# A nanobody against thiamine-phosphate synthase

Our target was thiamine-phosphate synthase from Eubacteriales.

Target sequence: MNKKLYIVTNRKLVKNKNMIDILKGSILGGADAIILREKDLTYRQLVPIAEKIKKITDSNNIPLIINNNIETALKIDAKGFHTGYQDYMNSNLKLKCTVGVSVHNTLEAINAQKKGADYLLAGHIFKTDCKKGLKGRGISFLKEILNNVSIPVIAIGGITEANIDTVLETNVRGAAVMSLVMASDDPFTTTYNLKKHFKK

Starting nanobody, numbered sequentially rather than by an antibody scheme: QVQLVESGGGLVQPGGSLRLSCAASRSLSLFAWMGWYRQAPGKERESVASHYSDGSTKYADSVKGRFTISRDNAKNTVYLQMNSLKPEDTAVYYCTTELSWTGGVSWGQGTQVTVSS

A model of the two together, with the target as the first chain:
């Protein structure tokens, strides 16, 4: 079963390109899913962006997942919806699409699974820019979550080409990146080089 | 989470037919593939038939020409039509699916098929 690479948006991290072009490059480079996460945008601002991205994701047969903005997810008939642990646990979501939940410890992972989450986004595995010390501690927490749930777990937070093998050596179903792709001057090559590690 | 409920198993004579059904709790459009596995007593679970999102199908050599997998999207149901049944087809049959892009795999509880004189 092939492991998946998720791209999380943040338009504020984009440097010298527009976000749509970055996503096109990343999709061509092998991205498997897009999570549209623009926390400050209202429904009216988010829908046009979501519609543009959905045309690209649909033509490439990958999902567009909407973060938090349930009205946008419903409007565009999104294939996925993603939300945080507290919002999920306090909600009565009855969505037909796939639902993912961000979790930060084993208890949250267990509870989100029990409530019906379809997958988990577990993070942050590597905080800030520290490569060596955080890599080991983050992997232990990731393994603890994996040992306590049966639904797919996607790792997120500080993942780079230098550390992604340690993540992929676990039983994760994939990894998610945000700034590595959003801030990239060459999102195709950035994504392509990451995906090479998934083929092992 | 995806729930899968199988039905249609039972006892049948050699040469007979059965149709297994698998009802999913979600739209079939969310799945990369749906399929049937079986496990005979004392044997490993083996793939029987798969239906992929692109419409293609795949069958184990032992069932080709006798078994047909199909789906009804309106009912969120996958079927296994089993014809020309043999004693060797006796097993618990499991419905299984994988969610597209998450890789989450779900299994039904299984339904017993017994082919006996």
């Amino acid at each position: 079963m092939n492991k998946k690479l998720y791209i999380v948006t943040n338009r504020k991290l984009v440097k010298n390109k527009n976000m749509i072009d970055i996503l096109k490059g990343s999709i061509l480079g092998g991205a498997d899913a897009i999570i549209l996460r623009e926390k400050d945008l209202t429904y009216r601002q988010l829908v046009p962006i979501a519609e543009k991205i959905k045309k690209i994701t649909d033509s490439n047969n990958i999902p567009l997942i909407i973060n938090n903005n349930i009205e946008t997810a419903l409007k565009i008939d999104a294939k996925g919806f993603h939300t945080g642990y507290q919002d999920y646990m306090n909600s009565n979501l009855k969505l037909k699409c796939t639902v993912g939940v961000s979790v930060h410890n084993t208890l949250e992972a267990i509870n989100a699974q029990k409530k019906g989450a379809d997958y988990l986004l577990a993070g942050h595995i590597f905080k800030t820019d520290c490569k060596k010390g955080l890599k080991g501690r983050g992997i232990s927490f990731l393994k603890e979550i994996l040992n306590n749930v049966s639904i797919p777990v996607i790792a997120i937070g500080g993942i780079t080409e230098a550390n992604i093998d340690t993540v992929l050596e676990t039983n994760v179903r994939g990894a998610a990146v945000m700034s590595l792709v959003m801030a990239s001057d060459d999102p195709f090559t950035t994504t392509y080089n990451l995906k090479k590690h998934f083929k092992k | 989470q995806v729930q899968l409920v199988e039905s249609g198993g039972g006892l049948v004579q050699p040469g007979g037919s059965l149709r297994l059904s698998c009802a999913a709790s979600r739209s079939l459009s969310l799945f990369a593939w749906m399929g049937w596995y079986r496990q005979a007593p004392g044997k490993e679970r083996e793939s029987v038939a798969s239906h992929y999102s692109d419409g293609s199908t795949k069958y184990a050599d032992s069932v080709k020409g006798r078994f047909t997998i199909s789906r009804d999207n309106a009912k969120n149901t996958v079927y296994l039509q089993m014809n020309s049944l043999k004693p060797e087809d006796t097993a618990v049959y499991y419905c299984t699916t994988e969610l597209s892009w998450t890789g989450g795999v779900s299994w039904g509880q299984g339904t017993q098929v017994t082919v006996s004189s």

Every structure and binding outcome here was predicted by a model, and none was measured in an assay.

## CDR3 and the target's strands

We begin with W101→Y/V105→I. With these mutations, the nanobody was predicted to be a poorer binder than the reference, our name for the best design so far, which at this point was the starting sequence. The binder's W101, in CDR3, had lain against the target's Y6, P63, I65, G80, T98 and Y119, with a backbone hydrogen bond to Y6. Its V105 had no lasting contact. The model could not place the mutant with confidence. Tyrosine's polar hydroxyl may have suited that largely nonpolar patch badly, but we cannot separate the two mutations.

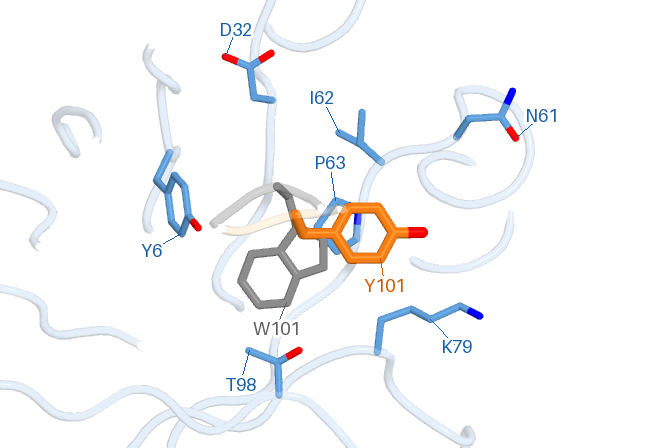
W101→Y near the target's Y6, P63, K79 and T98, with the old side chain in gray, the new one in orange and target residues in blue. Only one of the repeated predictions is pictured each time, with dashes for its possible hydrogen bonds; a bond that most other predictions lack is treated as absent in the text.

For L99→I/G103→H, also in CDR3, predicted binding worsened. The binder's L99 had rested on the target's D118, while G103 only brushed the target's P152 and R173. No reliable pose emerged. Glycine permits backbone angles that other residues resist, so the loop may have needed it for shape more than for contact.

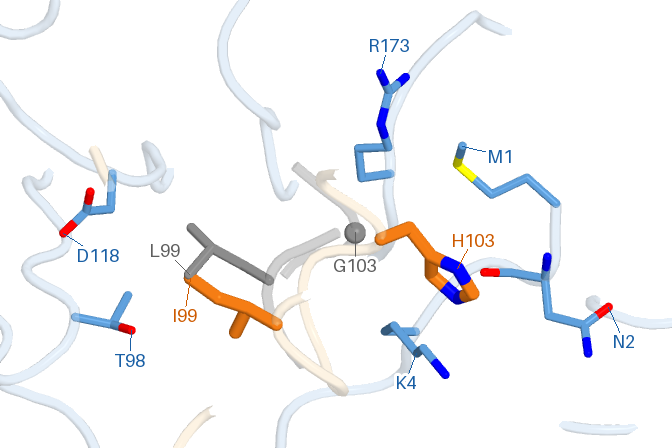
L99→I/G103→H with the target's M1, K4, T98, D118 and R173.

In the R26→L/T102→W mutant, the modelled bond with the target was weaker than in the reference. The binder's R26, in CDR1, had formed a salt bridge with the target's D118, which leucine cannot do. Tryptophan, meanwhile, put a large ring system where the small T102 had met the target's Y119. Either could explain why the mutant's position was left uncertain.

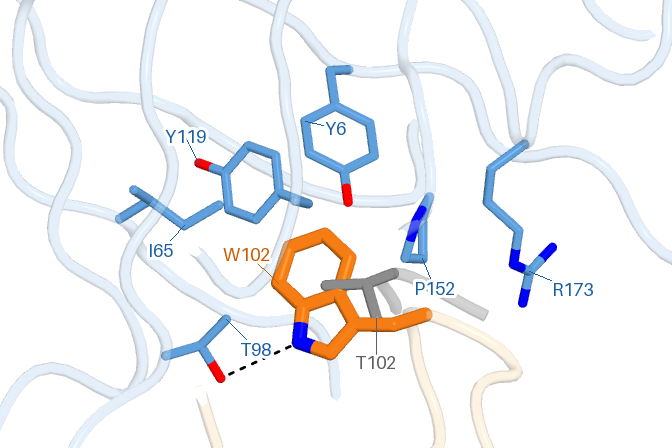
T102→W beside the target's Y6, T98, Y119 and P152.

Given T102→M/G104→R, the reference was expected to remain the better binder. Long side chains replaced both the threonine against the target's Y119 and a glycine that grazed the target's P152. The model found no convincing arrangement, perhaps because this stretch of CDR3 had little room to spare.

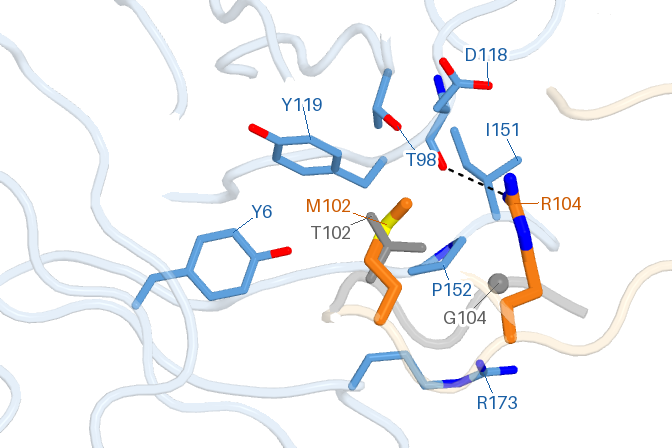
T102→M/G104→R with the target's D118, Y119, P152 and R173.

## CDR1 and CDR3 around the target's C97 and D118

Next came L30→Y/G103→S, and computed binding declined. The binder's L30, in CDR1, had leaned on the target's C97, and G103 had lain lightly against the target's P152 and R173. Again there was no dependable pose. A rigid ring might have fitted poorly beside the cysteine, or even a serine might have disturbed the CDR3 turn.

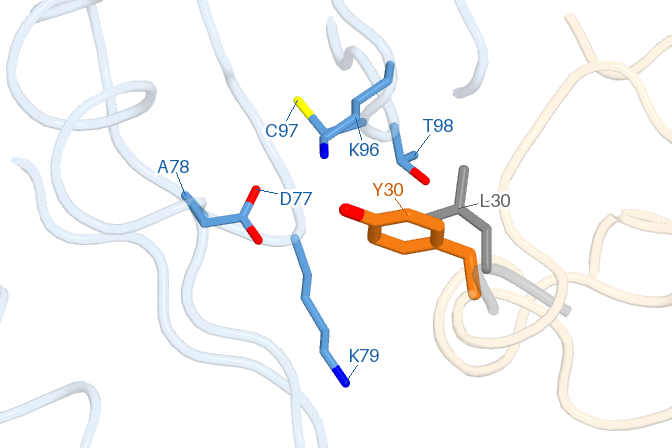
L30→Y near the target's K79, K96, C97 and T98.

In S29→V/T102→P, the predicted bond with the target was far stronger, and this mutant became the reference. The binder's position 29 made no steady contact before or after. But where T102 had packed only against the target's Y119, P102 covered the target's T98, Y119 and P152, and its backbone formed a hydrogen bond to the target's R173. Proline is compact and nonpolar, and it restricts the backbone, so it plausibly held the loop in a shape that fitted this surface.

Contacts shifted elsewhere too. The binder's R26 gained hydrogen bonds to the target's backbone at L95 and G116. The binder's Q1, in the framework, gained a backbone bond to the target's A117, while losing its bond to Q113 and its packing on G116.

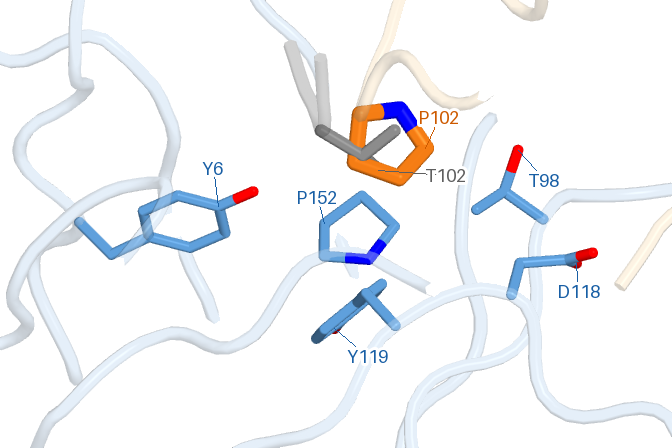
T102→P among the target's Y6, T98, D118, Y119 and P152.

With R26→P/G103→Y, the nanobody was predicted to fall far behind the new reference. Consider what the binder's R26 had been doing: pairing with the target's D118, lying against K96, and hydrogen bonding to the backbone of L95, C97 and G116. Proline offers neither the charge nor the hydrogen bond donors. Tyrosine also added bulk where G103 had skimmed the target's M1, P152 and R173, and the model could not settle on a pose.

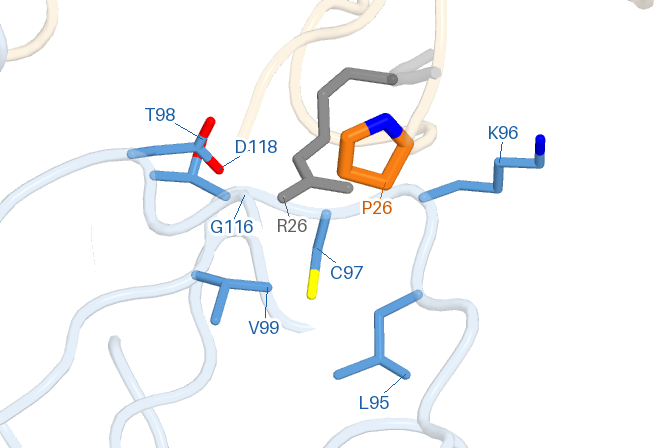
R26→P, laid onto the earlier design's pose, with the target's L95, K96, C97, G116 and D118.

For V29→S/L30→M/W101→F, predicted binding improved, and all three mutations were carried forward. The binder's position 29 returned to serine and still made no steady contact, which suggests that proline had supplied the earlier gain. M30 kept the leucine's contact with the target's C97. F101 held on to the target's Y6, P63, I65 and T98, gave up G80 and Y119, and exchanged a hydrogen bond to Y6 for one from its own backbone to T98.

The binder's P102 now also reached the target's D118. Q1 recovered its contacts with the target's Q113 and G116 but lost A117, and R26 let go of the target's L95 and K96. A smaller, wholly nonpolar ring may have sat more comfortably beside the proline, although methionine could share the credit.

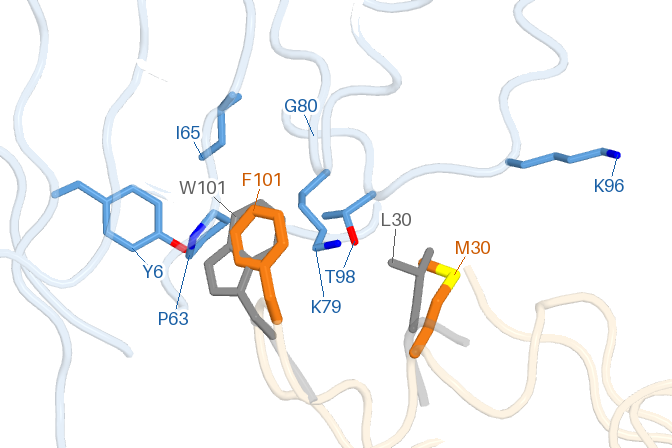
L30→M/W101→F with the target's Y6, P63, I65, K79, K96 and T98.

## CDR3 positions 98 to 102

In the E98→G/P102→L mutant, the computed bond was far weaker than in the reference. The binder's E98 had touched the target's M1, and P102 had packed against the target's T98, D118 and Y119 while bonding to R173 through its backbone. Both mutations would be expected to loosen the loop, which may be why no trustworthy pose was found.

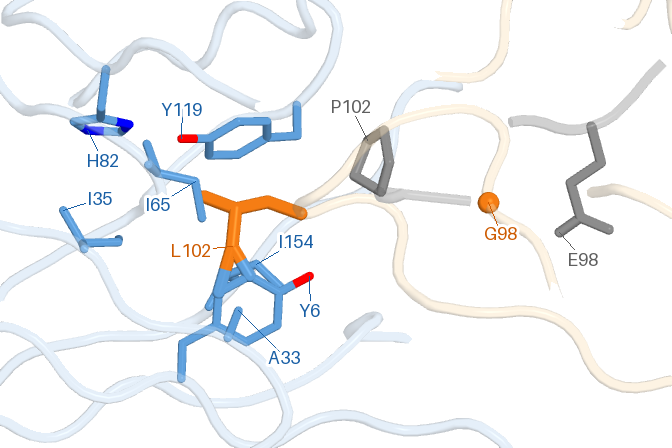
E98→G/P102→L with the target's Y6, I65, H82 and Y119.

Against L99→M/P102→L, the reference was predicted to be much the better binder. The binder's L99 was by now only just reaching the target's D118, so methionine had little contact to disturb. The model again failed to place the nanobody securely. Two large losses sharing P102→L suggest that a nonpolar side chain alone could not replace the proline ring.

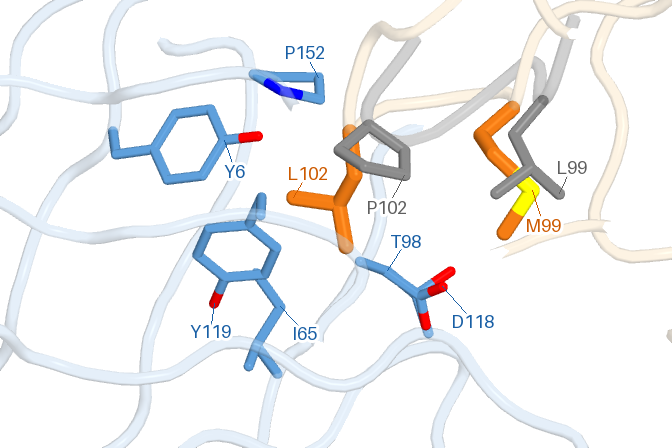
L99→M/P102→L beside the target's Y6, T98, D118, Y119 and P152.

With M30→S/L99→Y, expected binding worsened. Here we did have a pose to inspect. The binder's Y99 packed against the target's T98 and D118 and formed a hydrogen bond to D118, far more than leucine had managed. However, S30 merely grazed the target's K96, C97 and T98, where methionine had packed on C97, and the binder's F101 lost the target's Y6. The binder's Q1 and R26 also undid their latest contact changes. Apparently, the new contacts did not repay the lost nonpolar packing.

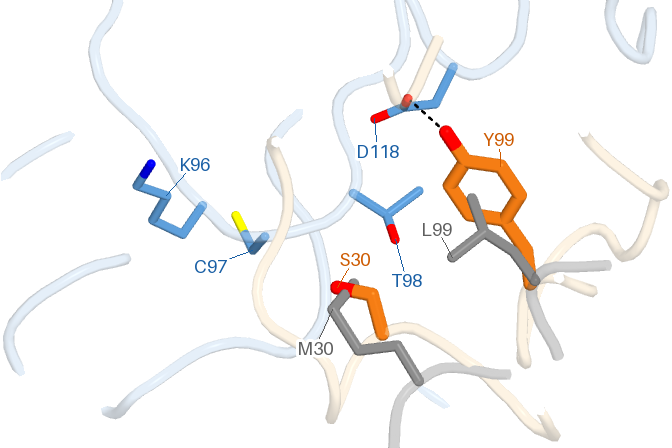
M30→S/L99→Y with the target's K96, C97, T98 and D118.

## The two loops and the target's D118, P152 and R173

In R26→S/G104→Y, the modelled bond with the target was much weaker. Serine is too short to stand in for the binder's R26 and has no charge to pair with the target's D118. Tyrosine replaced a glycine that had scarcely met the target's P152. No clear pose resulted, and either the missing salt bridge or the added bulk could have been responsible.

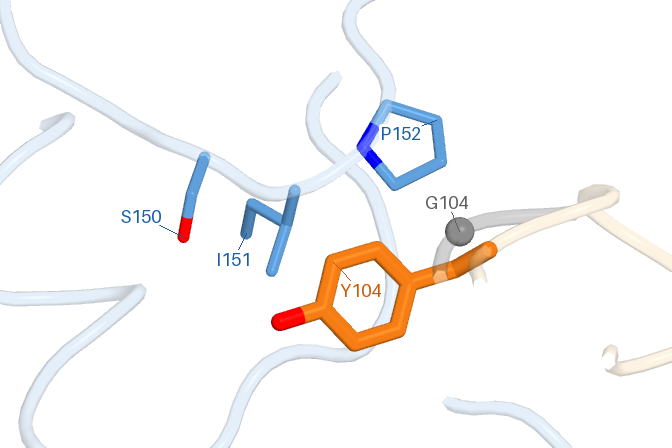
G104→Y near the target's S150, I151 and P152.

Given P102→N/G103→N, the nanobody was predicted to bind far less well than the reference. Polar amides replaced the proline lying on the target's T98, D118 and Y119 and the glycine skimming the target's M1, P152 and R173. The model could not dock this mutant reliably. A rigid residue followed by a flexible one may have made a turn that two asparagines could not reproduce.

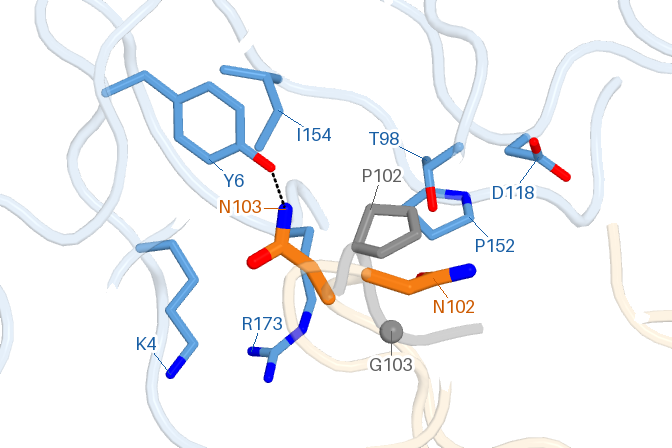
P102→N/G103→N with the target's Y6, T98, D118, P152 and R173.

For F31→L/S100→E, predicted binding improved, and the mutant took over as the reference. The binder's position 31, in CDR1, had no steady contact as either residue, and its position 100 stayed at the fringe of the target's R173. The differences lay elsewhere: the binder's R26 gained hydrogen bonds to the target's backbone at K96 and C97, while Q1 lost its backbone bond to the target's G116. Glutamate might have attracted the arginine from a distance, or leucine might have repositioned CDR1, but the mutated residues' own contacts did not explain the gain.

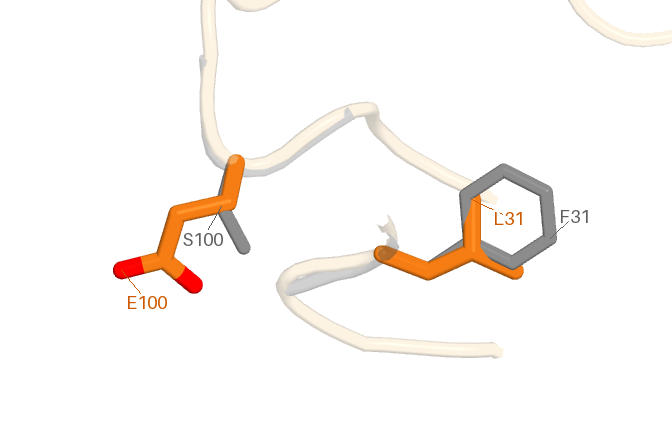
F31→L/S100→E, with no target residue close enough to be drawn.

In the F101→Y/G103→D mutant, the predicted bond was far weaker than in the reference. The binder's F101 had nestled against the target's Y6, P63, I65, K79 and T98, and tyrosine added a hydroxyl that would be costly to bury without a partner. Aspartate put a charge where G103 had brushed the target's M1, P152 and R173. The pose was unresolved, so the nearby arginine was evidently not enough to rescue it.

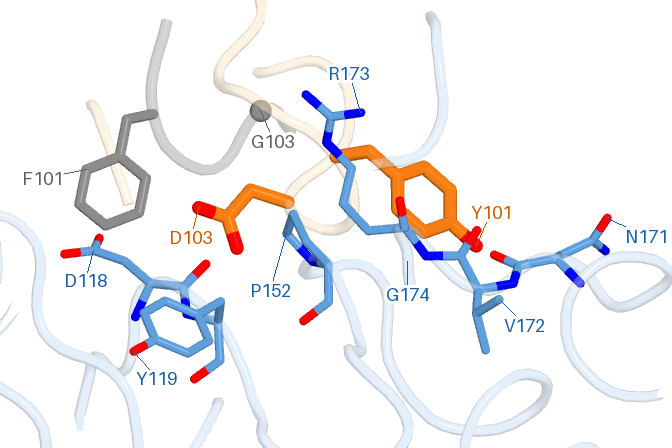
F101→Y/G103→D, laid onto the earlier design's pose, with the target's D118, Y119, P152 and R173.

With F101→K/P102→Y/G104→A, the reference was expected to bind far better than the mutant. Lysine brought a charge to the largely nonpolar patch around the target's Y6, P63 and I65. Tyrosine displaced the proline from the target's T98, D118, Y119 and P152, and alanine stiffened the glycine position beside that same P152. No credible pose remained, and we cannot divide the loss among the three.

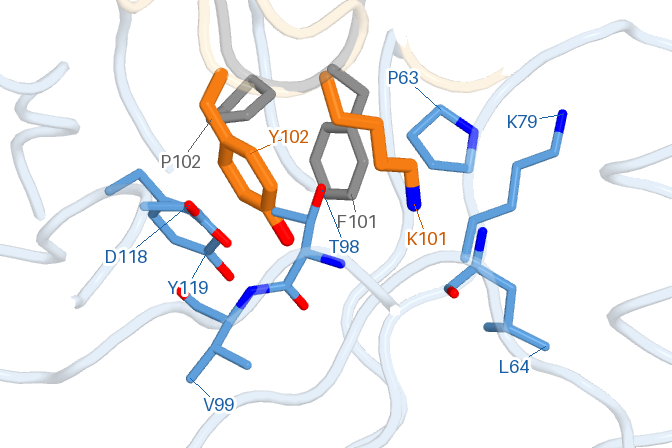
F101→K/P102→Y/G104→A, laid onto the earlier design's pose, with the target's P63, K79, T98, D118 and Y119.

## The whole interface

The best design overall was the one that gained F31→L/S100→E. It differed from the start by L30→M/F31→L/S100→E/W101→F/T102→P, and it was predicted to bind far better, with a confidently modelled interface.

Final sequence: QVQLVESGGGLVQPGGSLRLSCAASRSLSMLAWMGWYRQAPGKERESVASHYSDGSTKYADSVKGRFTISRDNAKNTVYLQMNSLKPEDTAVYYCTTELEFPGGVSWGQGTQVTVSS

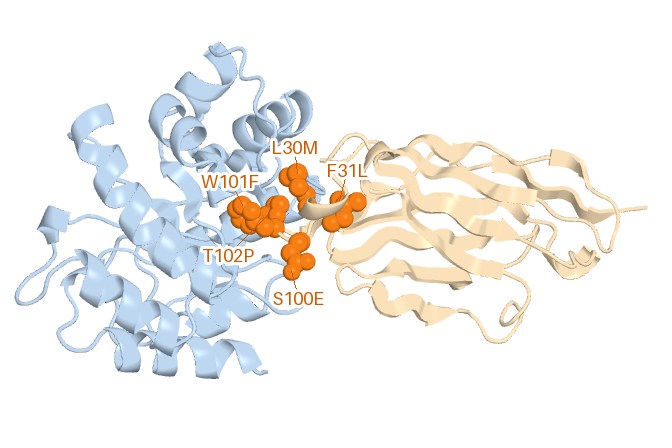
The final complex, with the target in pale blue, the binder in pale orange and the side chains that differ from the start as orange spheres.

So what did this target want? Mutations always came in groups, so each preference is an inference. The predictions favored a nonpolar aromatic ring at the binder's position 101, with phenylalanine lying on the target's Y6, P63, I65, K79 and T98. Beside it they favored proline at 102, covering the target's T98, D118, Y119 and P152, with a backbone bond to R173.

In CDR1, they favored arginine at 26, paired with the target's D118 and bonded to the backbone of K96 and C97, and a flexible nonpolar side chain such as methionine at 30, against the target's C97. The binder's Q1, lying along the target's Q113, G116, A117, D118 and I151, and its E98, against the target's M1, completed the interface, though Q1 was never varied. L31 and E100 accompanied a predicted gain without a clear contact of their own.

The predictions argued against tyrosine or lysine at the binder's position 101, serine or tyrosine at 30, and giving up R26 or P102. They also favored leaving the binder's G103 and G104 alone: these glycines made very little contact, yet every mutant that replaced either one was predicted to bind worse.